# Residue replacements in a minibinder for human group IID secretory phospholipase A2

Human group IID secretory phospholipase A2 is a secreted enzyme that hydrolyzes phospholipids. The site considered here combines helices and loops, with exposed aliphatic and aromatic side chains interspersed with basic ones.

Target sequence: GILNLNKMVKQVTGKMPILSYWPYGCHCGLGGRGQPKDATDWCCQTHDCCYDHLKTQGCSIYKDYYRYNFSQGNIHCSDKGSWCEQQLCACDKEVAFCLKRNLDTYQKRLRFYWRPHCRGQTPGC

The binder has 85 residues and three helices.

Starting sequence: SEEEMTNIIADSYVNLILRFIEKHGEEAAQDFREIVNEAMPELEAELEEVEEAAEADPENEEIQEELKDVRTFHLFIKKLKKKIN

Folding the sequences together gives this model.
Amino acid sequence: GILNLNKMVKQVTGKMPILSYWPYGCHCGLGGRGQPKDATDWCCQTHDCCYDHLKTQGCSIYKDYYRYNFSQGNIHCSDKGSWCEQQLCACDKEVAFCLKRNLDTYQKRLRFYWRPHCRGQTPGC
Amino acid sequence: SEEEMTNIIADSYVNLILRFIEKHGEEAAQDFREIVNEAMPELEAELEEVEEAAEADPENEEIQEELKDVRTFHLFIKKLKKKIN
Repeated sequence: GILNLNKMVKQVTGKMPILSYWPYGCHCGLGGRGQPKDATDWCCQTHDCCYDHLKTQGCSIYKDYYRYNFSQGNIHCSDKGSWCEQQLCACDKEVAFCLKRNLDTYQKRLRFYWRPHCRGQTPGC
Repeated sequence: SEEEMTNIIADSYVNLILRFIEKHGEEAAQDFREIVNEAMPELEAELEEVEEAAEADPENEEIQEELKDVRTFHLFIKKLKKKIN
């Protein structure tokens, strides 16, 4: 669910997603188009693709709640949930760590990016 | 005008979230209330810091652009909070 992603990204990156990532670049947050602006934006494009794949498998991305533990800087997704819950946790884990490992190139000027300026070919999944 | 553009940008992001809430119901609205209430104090502290930095260095184009962005962001979150409460 939304609160799963919000909490996990905050735990892993130390940043509140709505403040640091939701309107970041061309692909972070809701929807996306055009060429991703940087490595951080690519994390979000890949996450969008991860969610799209789960939707094609019949998962209810925004209704599924998963469980996980965050300890010693790592995320451990529970193996006791449904297949969809486990895959959703994996999608969110991947984006959380992708965002963390790209913090060194995070650009404040992209944080509240005006989406009509997103240009170029939107990558496929 | 700059104020008019700022409102258009903030409204566009608010409308995306409101459409999401309409699709997914009151549970989504409650989730966004929790997220916004957690985030608002941090954003207001950031706005204060950026306003002080911009006042101290009025010819620094990077800081002035950051101020514009943070003000737009603050307007977006404030509008969102008002709509979902």

In the starting design, helix 1 lies against target Trp22, Tyr62, Phe112 and Trp114. Helix 2 covers target Ile2, Leu3, Met16, Ile18 and Leu19, while helix 3 reaches from target Ile18 to Phe112. Binder glutamates pair with target Lys10, Lys108 and Arg111.

All structures here are predictions, and effects on binding are computed from them rather than measured. Each variant is made from the best design so far and compared with it.

## p.Glu38Asp

The replacement p.Glu38Asp, in helix 2, leaves predicted affinity about the same. Binder Glu38 forms a salt bridge with target Lys10 and rests against target Met16. Aspartate keeps the charge but is one methylene shorter and hardly reaches either partner, which suggests that these contacts contribute little. The starting design is retained.

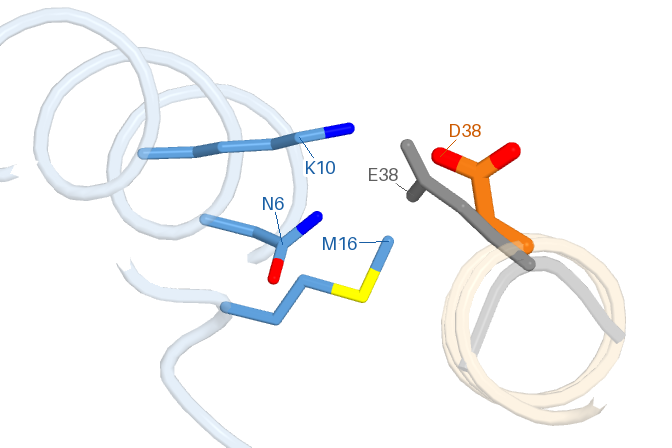
The p.Glu38Asp replacement, with the old side chain in gray, the new one in orange, and target Asn6, Lys10 and Met16 in blue. The close-ups each come from a single predicted structure, whose polar contacts are dashed; the discussion ignores those that don't recur across predictions.

## p.Ile9Asn and p.Ala39Asn

A variant combining p.Ile9Asn in helix 1 with p.Ala39Asn in helix 2 scores level with the starting design. Binder Asn9 keeps the isoleucine's contacts with target Phe112 and Trp114 and adds a hydrogen bond to the Phe112 backbone. Binder position 39 switches from target Leu19 to Met16, and the salt bridge to target Lys10 is lost. Gains and losses may cancel, and neither replacement is kept.

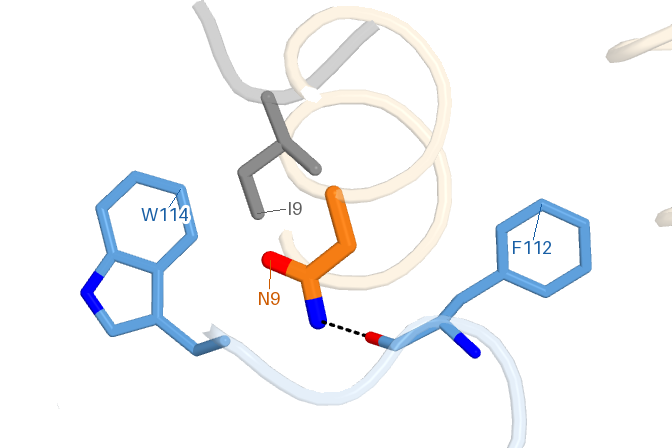
The p.Ile9Asn replacement beside target Phe112 and Trp114.

## p.Phe20Leu

With p.Phe20Leu, in helix 1, predicted affinity rises. The phenylalanine touches target Ile2, Leu30 and Tyr62, whereas leucine touches only Tyr62. Elsewhere, binder Ile35 gains target Ile2, binder Val70 gains target Phe112, and binder Tyr13 meets target Trp114 while giving up target Pro23 and a hydrogen bond to the target's Tyr113 backbone.

Because leucine itself makes less contact, the benefit is probably indirect: a smaller hydrophobic side chain may let the helices settle more favorably. This variant becomes the best design so far.

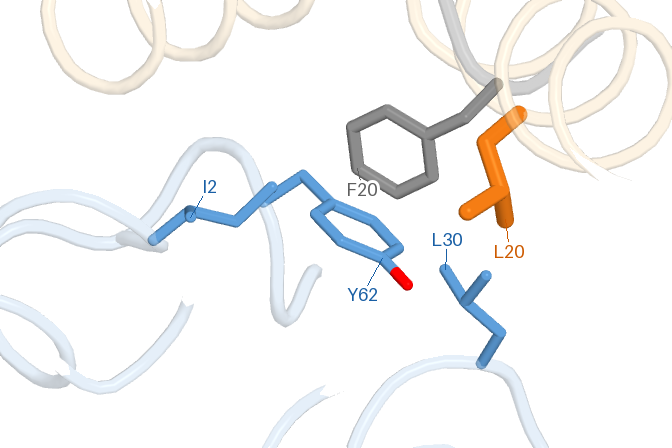
The p.Phe20Leu replacement with target Ile2, Leu30 and Tyr62.

## p.Val36Ser and p.Phe73Gln

Together, p.Val36Ser in helix 2 and p.Phe73Gln in helix 3 are predicted to boost binding. Binder Val36 only grazes target Ile18, and serine has no stable partner. Binder Phe73 contacts target Ile18, Leu19, Pro23, Phe112 and Trp114, of which glutamine retains Leu19 and Phe112.

The binder also shifts on the target. Its Ile8 and Ile9 meet target Trp114 and Phe112, respectively, and its Tyr13 hydrogen bonds to the backbone of target Pro23, although some other packing is lost. Exchanging a rigid ring for a flexible side chain may permit this movement, but the effects of the two replacements cannot be separated. Both are carried forward.

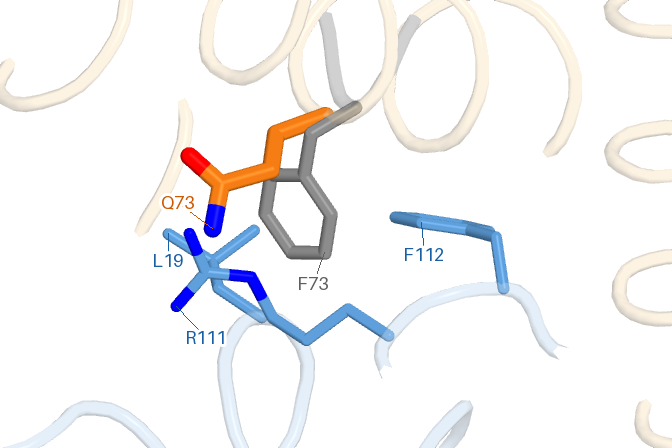
The p.Phe73Gln replacement near target Leu19, Arg111 and Phe112, with the old binder laid onto the new pose.

## p.Asp31Lys

Predicted affinity falls sharply with p.Asp31Lys, in helix 2. Like aspartate, lysine lies against target Ile2 and Leu3, and it adds a hydrogen bond to the backbone of target Tyr62. In helix 1, however, binder Ile17 leaves target Trp22. Binder Tyr13 gains a hydrogen bond to target Arg115 but loses its bond to target Pro23 and its packing against target Tyr113.

A longer side chain of opposite charge may pull the binder out of register, so that a local gain disturbs distant contacts. Binder Asp31 stays.

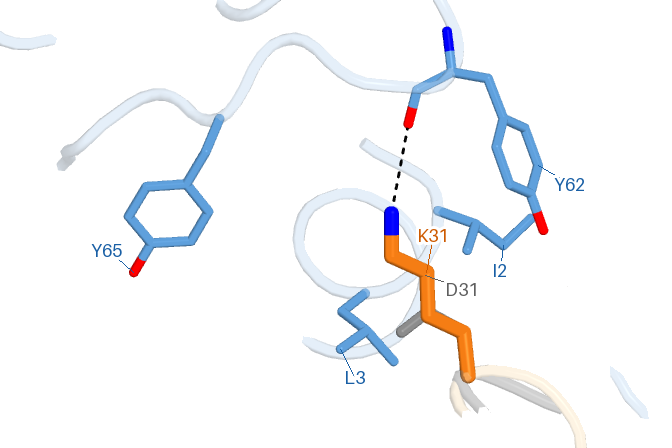
The p.Asp31Lys replacement among target Ile2, Leu3, Tyr62 and Tyr65.

## p.Ile77Leu

In helix 3, p.Ile77Leu makes little difference to predicted binding. Isoleucine touches target Ile18 and Leu19, while its isomer touches only Leu19. Binder Leu80 picks up target Ile18, perhaps compensating. The salt bridge between binder Asp69 and target Arg111 disappears without evident net cost. The replacement is not kept.

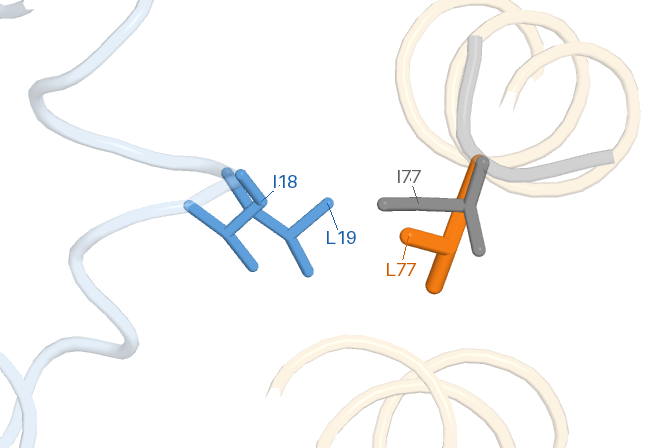
The p.Ile77Leu replacement beside target Ile18 and Leu19.

## p.Glu27Ser

The helix 2 variant p.Glu27Ser scores about the same as the best design so far. Glutamate has no persistent target contact, and serine merely brushes target Tyr62, Lys63 and Tyr65. The position appears too peripheral for this loss of charge to matter, and glutamate is retained.

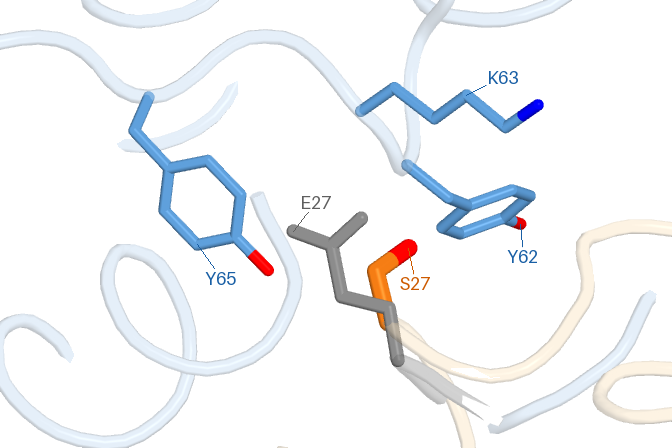
The p.Glu27Ser replacement near target Tyr62, Lys63 and Tyr65.

## p.Ile35Leu

Predicted affinity holds steady with p.Ile35Leu, in helix 2. Leucine preserves the contacts with target Leu3 and Asn6 but loses target Ile18, as do binder Phe32 and Phe76. Meanwhile, binder Gln73 gains a hydrogen bond to the backbone of target Leu19. A differently branched hydrophobic residue seems acceptable here, but it is not carried forward.

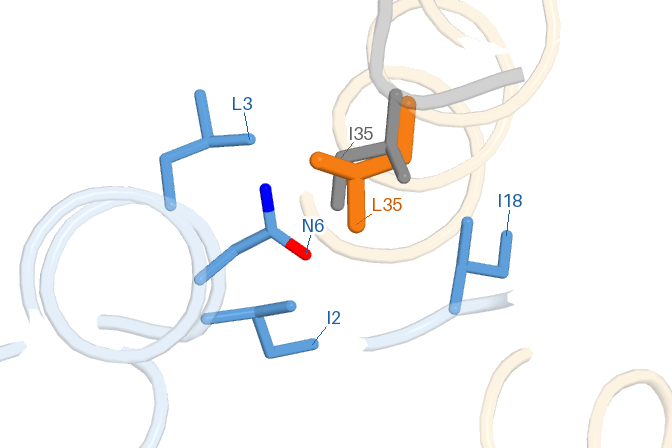
The p.Ile35Leu replacement with target Ile2, Leu3, Asn6 and Ile18.

## p.Phe32Tyr and p.Ile35Asn

The variant carrying p.Phe32Tyr and p.Ile35Asn, both in helix 2, scores far below the best design so far. Tyrosine keeps the phenylalanine's contacts with target Ile2, Ile18 and Trp22. Asparagine gives up the isoleucine's packing against target Leu3, Asn6 and Ile18, and only skims Met16 and Ile18. Binder Tyr13 again loses its bond to target Pro23 and its packing against target Tyr113, and binder Ile17 leaves target Trp22.

Both replacements bring polar groups to a largely hydrophobic patch, where shedding water is probably costly. Either or both could be responsible, and neither is kept.

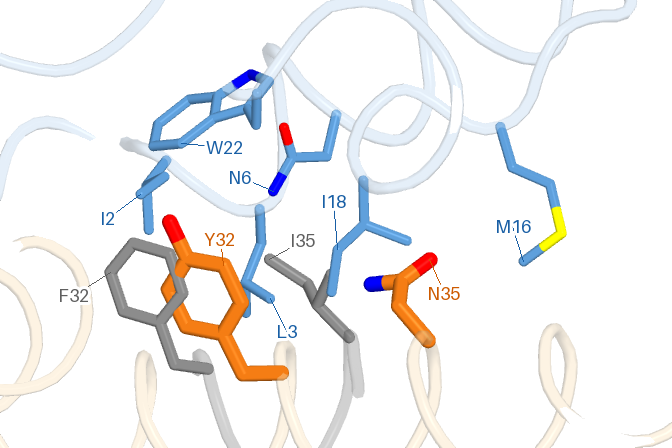
The p.Phe32Tyr and p.Ile35Asn replacements with target Ile2, Leu3, Asn6, Met16, Ile18 and Trp22.

## p.Leu16Gln

The replacement p.Leu16Gln, in helix 1, is expected to help binding slightly. Both side chains rest against target Leu30; glutamine can offer methylene groups for packing while its amide remains hydrated. Hydrogen bonds appear elsewhere, from binder Tyr13 to target Arg115 and from binder Gln73 to the backbone of target Leu19. Each has also appeared in a variant that brings no improvement, so neither clearly explains the small gain. This variant becomes the best design so far.

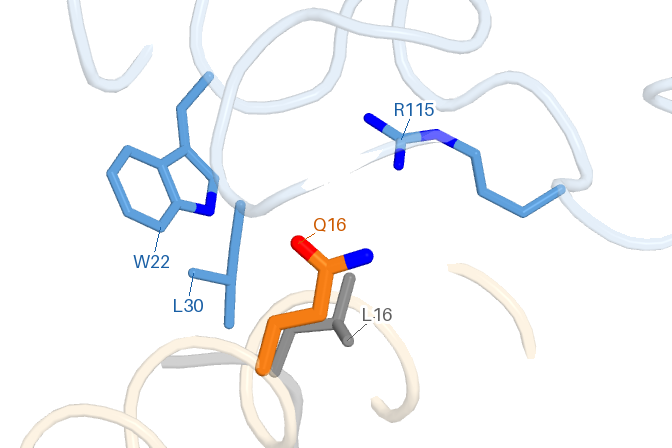
The p.Leu16Gln replacement near target Trp22, Leu30 and Arg115.

## p.Ala28Val

With p.Ala28Val, in helix 2, predicted binding is essentially unchanged. Alanine lies at the limit of contact with target Ile2, and valine only grazes target Ile2 and Tyr62. Binder His24 and Glu27 engage target Lys63, while binder Ala39 and Gln73 each lose an interaction with target Leu19. These changes may offset one another, and alanine stays.

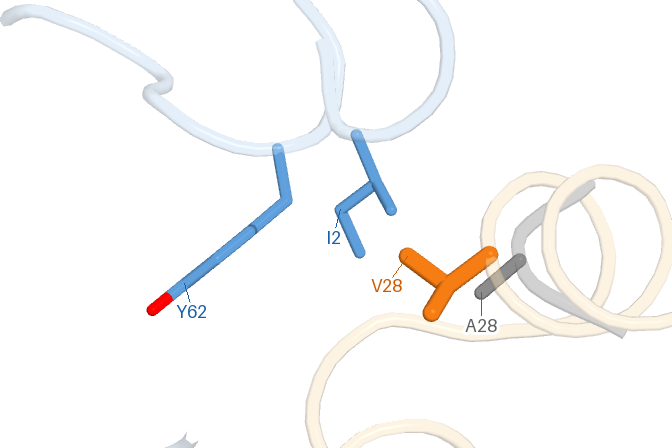
The p.Ala28Val replacement near target Ile2 and Tyr62.

## p.Leu43Val

The helix 2 replacement p.Leu43Val is predicted to be neutral. Leucine lies against target Leu19, which the shorter valine scarcely reaches. Other binder residues also cover that side chain, which may make this contact dispensable. The design keeps leucine.

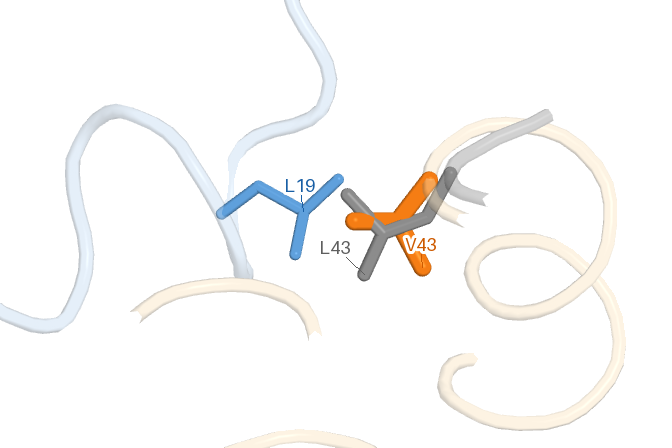
The p.Leu43Val replacement beside target Leu19.

## p.Glu34Ile

Computed affinity hardly moves with p.Glu34Ile, also in helix 2. Either side chain touches target Leu3, so a more hydrophobic partner seems to add little there. Helix 1 gains packing against target Trp22 and Leu30, while binder Glu66 loses its salt bridge with target Lys108. The variant is set aside.

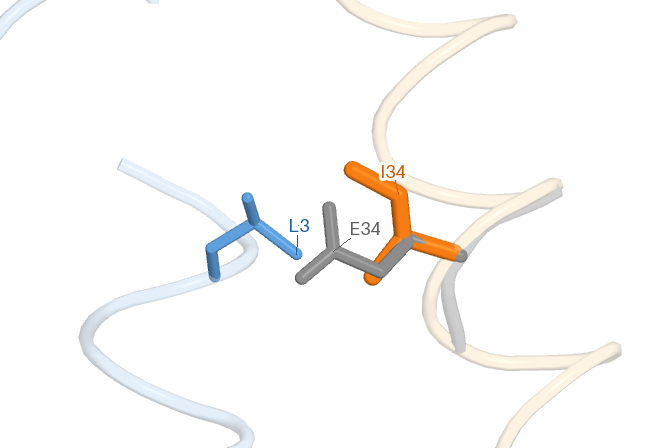
The p.Glu34Ile replacement beside target Leu3.

## p.Lys81Met

The variant p.Lys81Met, near the end of helix 3, scores on a par with the best design so far. Neither side chain makes lasting contact with the target, which is consistent with this result, although some interactions with target Leu19 lapse elsewhere. Lysine is retained.

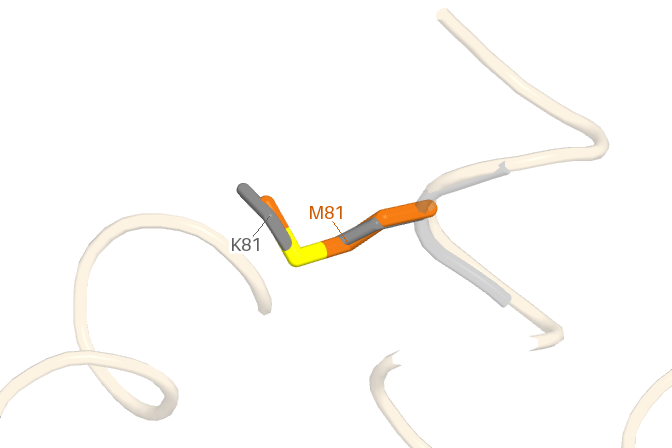
The p.Lys81Met replacement, with no target residue close enough to be drawn.

## p.Ala10Val and p.Ile77Leu

Combining p.Ala10Val in helix 1 with p.Ile77Leu in helix 3 leaves predicted affinity much as it was. Valine reaches target Phe112, whereas alanine has no stable contact. Binder Leu77 again keeps target Leu19 and loses target Ile18. Since p.Ile77Leu alone is neutral in a similar background, the added valine contact probably contributes little. Neither replacement is adopted.

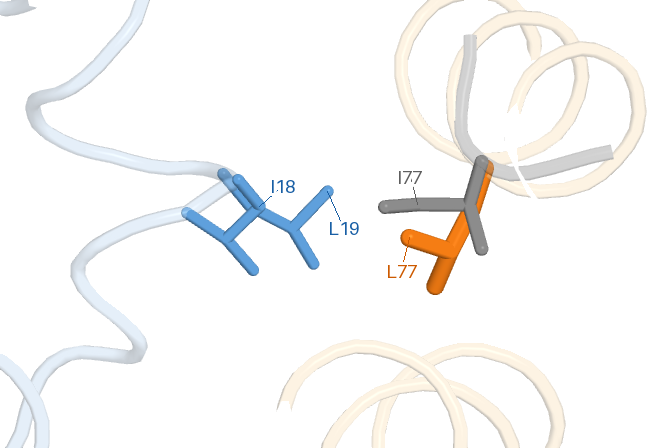
The p.Ile77Leu replacement with target Ile18 and Leu19.

## p.His24Phe

In helix 1, p.His24Phe is expected neither to help nor to hurt binding. Both rings lie against target Tyr62, suggesting that this contact does not depend on histidine's nitrogens. The hydrogen bond from binder Gln73 to target Leu19 is lost without apparent penalty. Histidine stays.

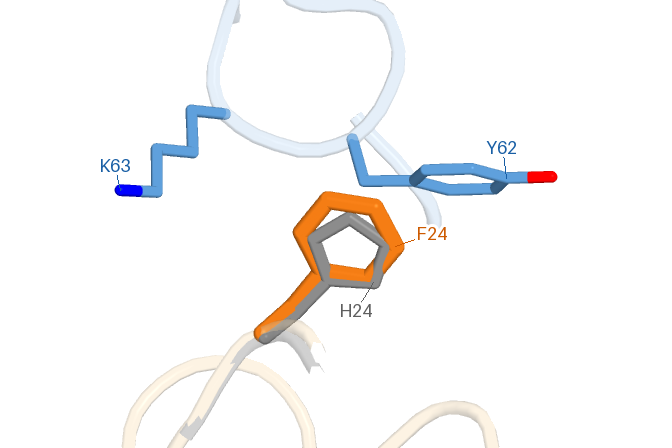
The p.His24Phe replacement near target Tyr62 and Lys63.

## The design with p.Leu16Gln, p.Phe20Leu, p.Val36Ser and p.Phe73Gln

The best design overall carries these four replacements. It scores far above the starting design, and its interface is predicted with confidence.

Final sequence: SEEEMTNIIADSYVNQILRLIEKHGEEAAQDFREISNEAMPELEAELEEVEEAAEADPENEEIQEELKDVRTQHLFIKKLKKKIN

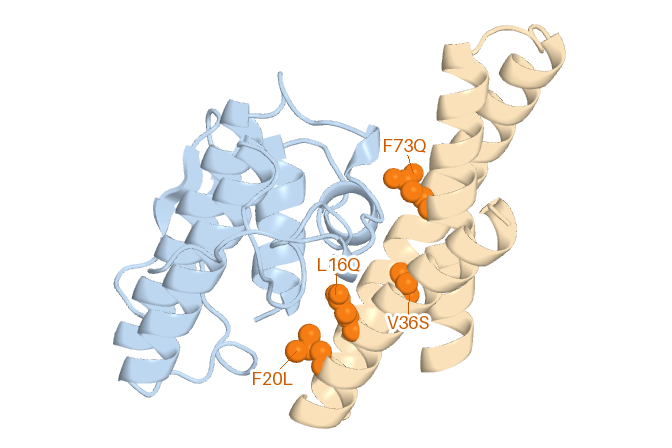
The whole final complex, with the target in pale blue, the binder in pale orange, and side chains that differ from the start as orange spheres.

## What the predictions favor for this target

The predictions favor a hydrophobic center on helix 2, with binder Phe32 and either isoleucine or leucine at position 35 facing the patch around target Ile2, Leu3 and Ile18. On helix 3, binder Phe76 and Ile77 extend this cover over target Ile18 and Leu19. On helix 1, binder Ile8 and Ile9 meet target Trp114, binder Ile17 meets target Trp22, and binder Tyr13 hydrogen bonds to target Arg115 and the backbones of target Pro23 and Tyr113. Binder Tyr13 and Ile17 are never replaced, but both lose contacts in the two strongly unfavorable variants, which suggests that they matter.

Larger side chains are not necessarily better. The predictions prefer leucine to phenylalanine at binder position 20, favor Ser36 and Gln73 as a pair, and lean slightly toward glutamine at position 16. Acidic binder residues complement target Lys10, Lys108 and Arg111, although individual salt bridges appear dispensable, and extra hydrophobicity at the rim brings no clear predicted gain. The changes to avoid are lysine in place of binder Asp31 and the joint introduction of polar groups at binder positions 32 and 35.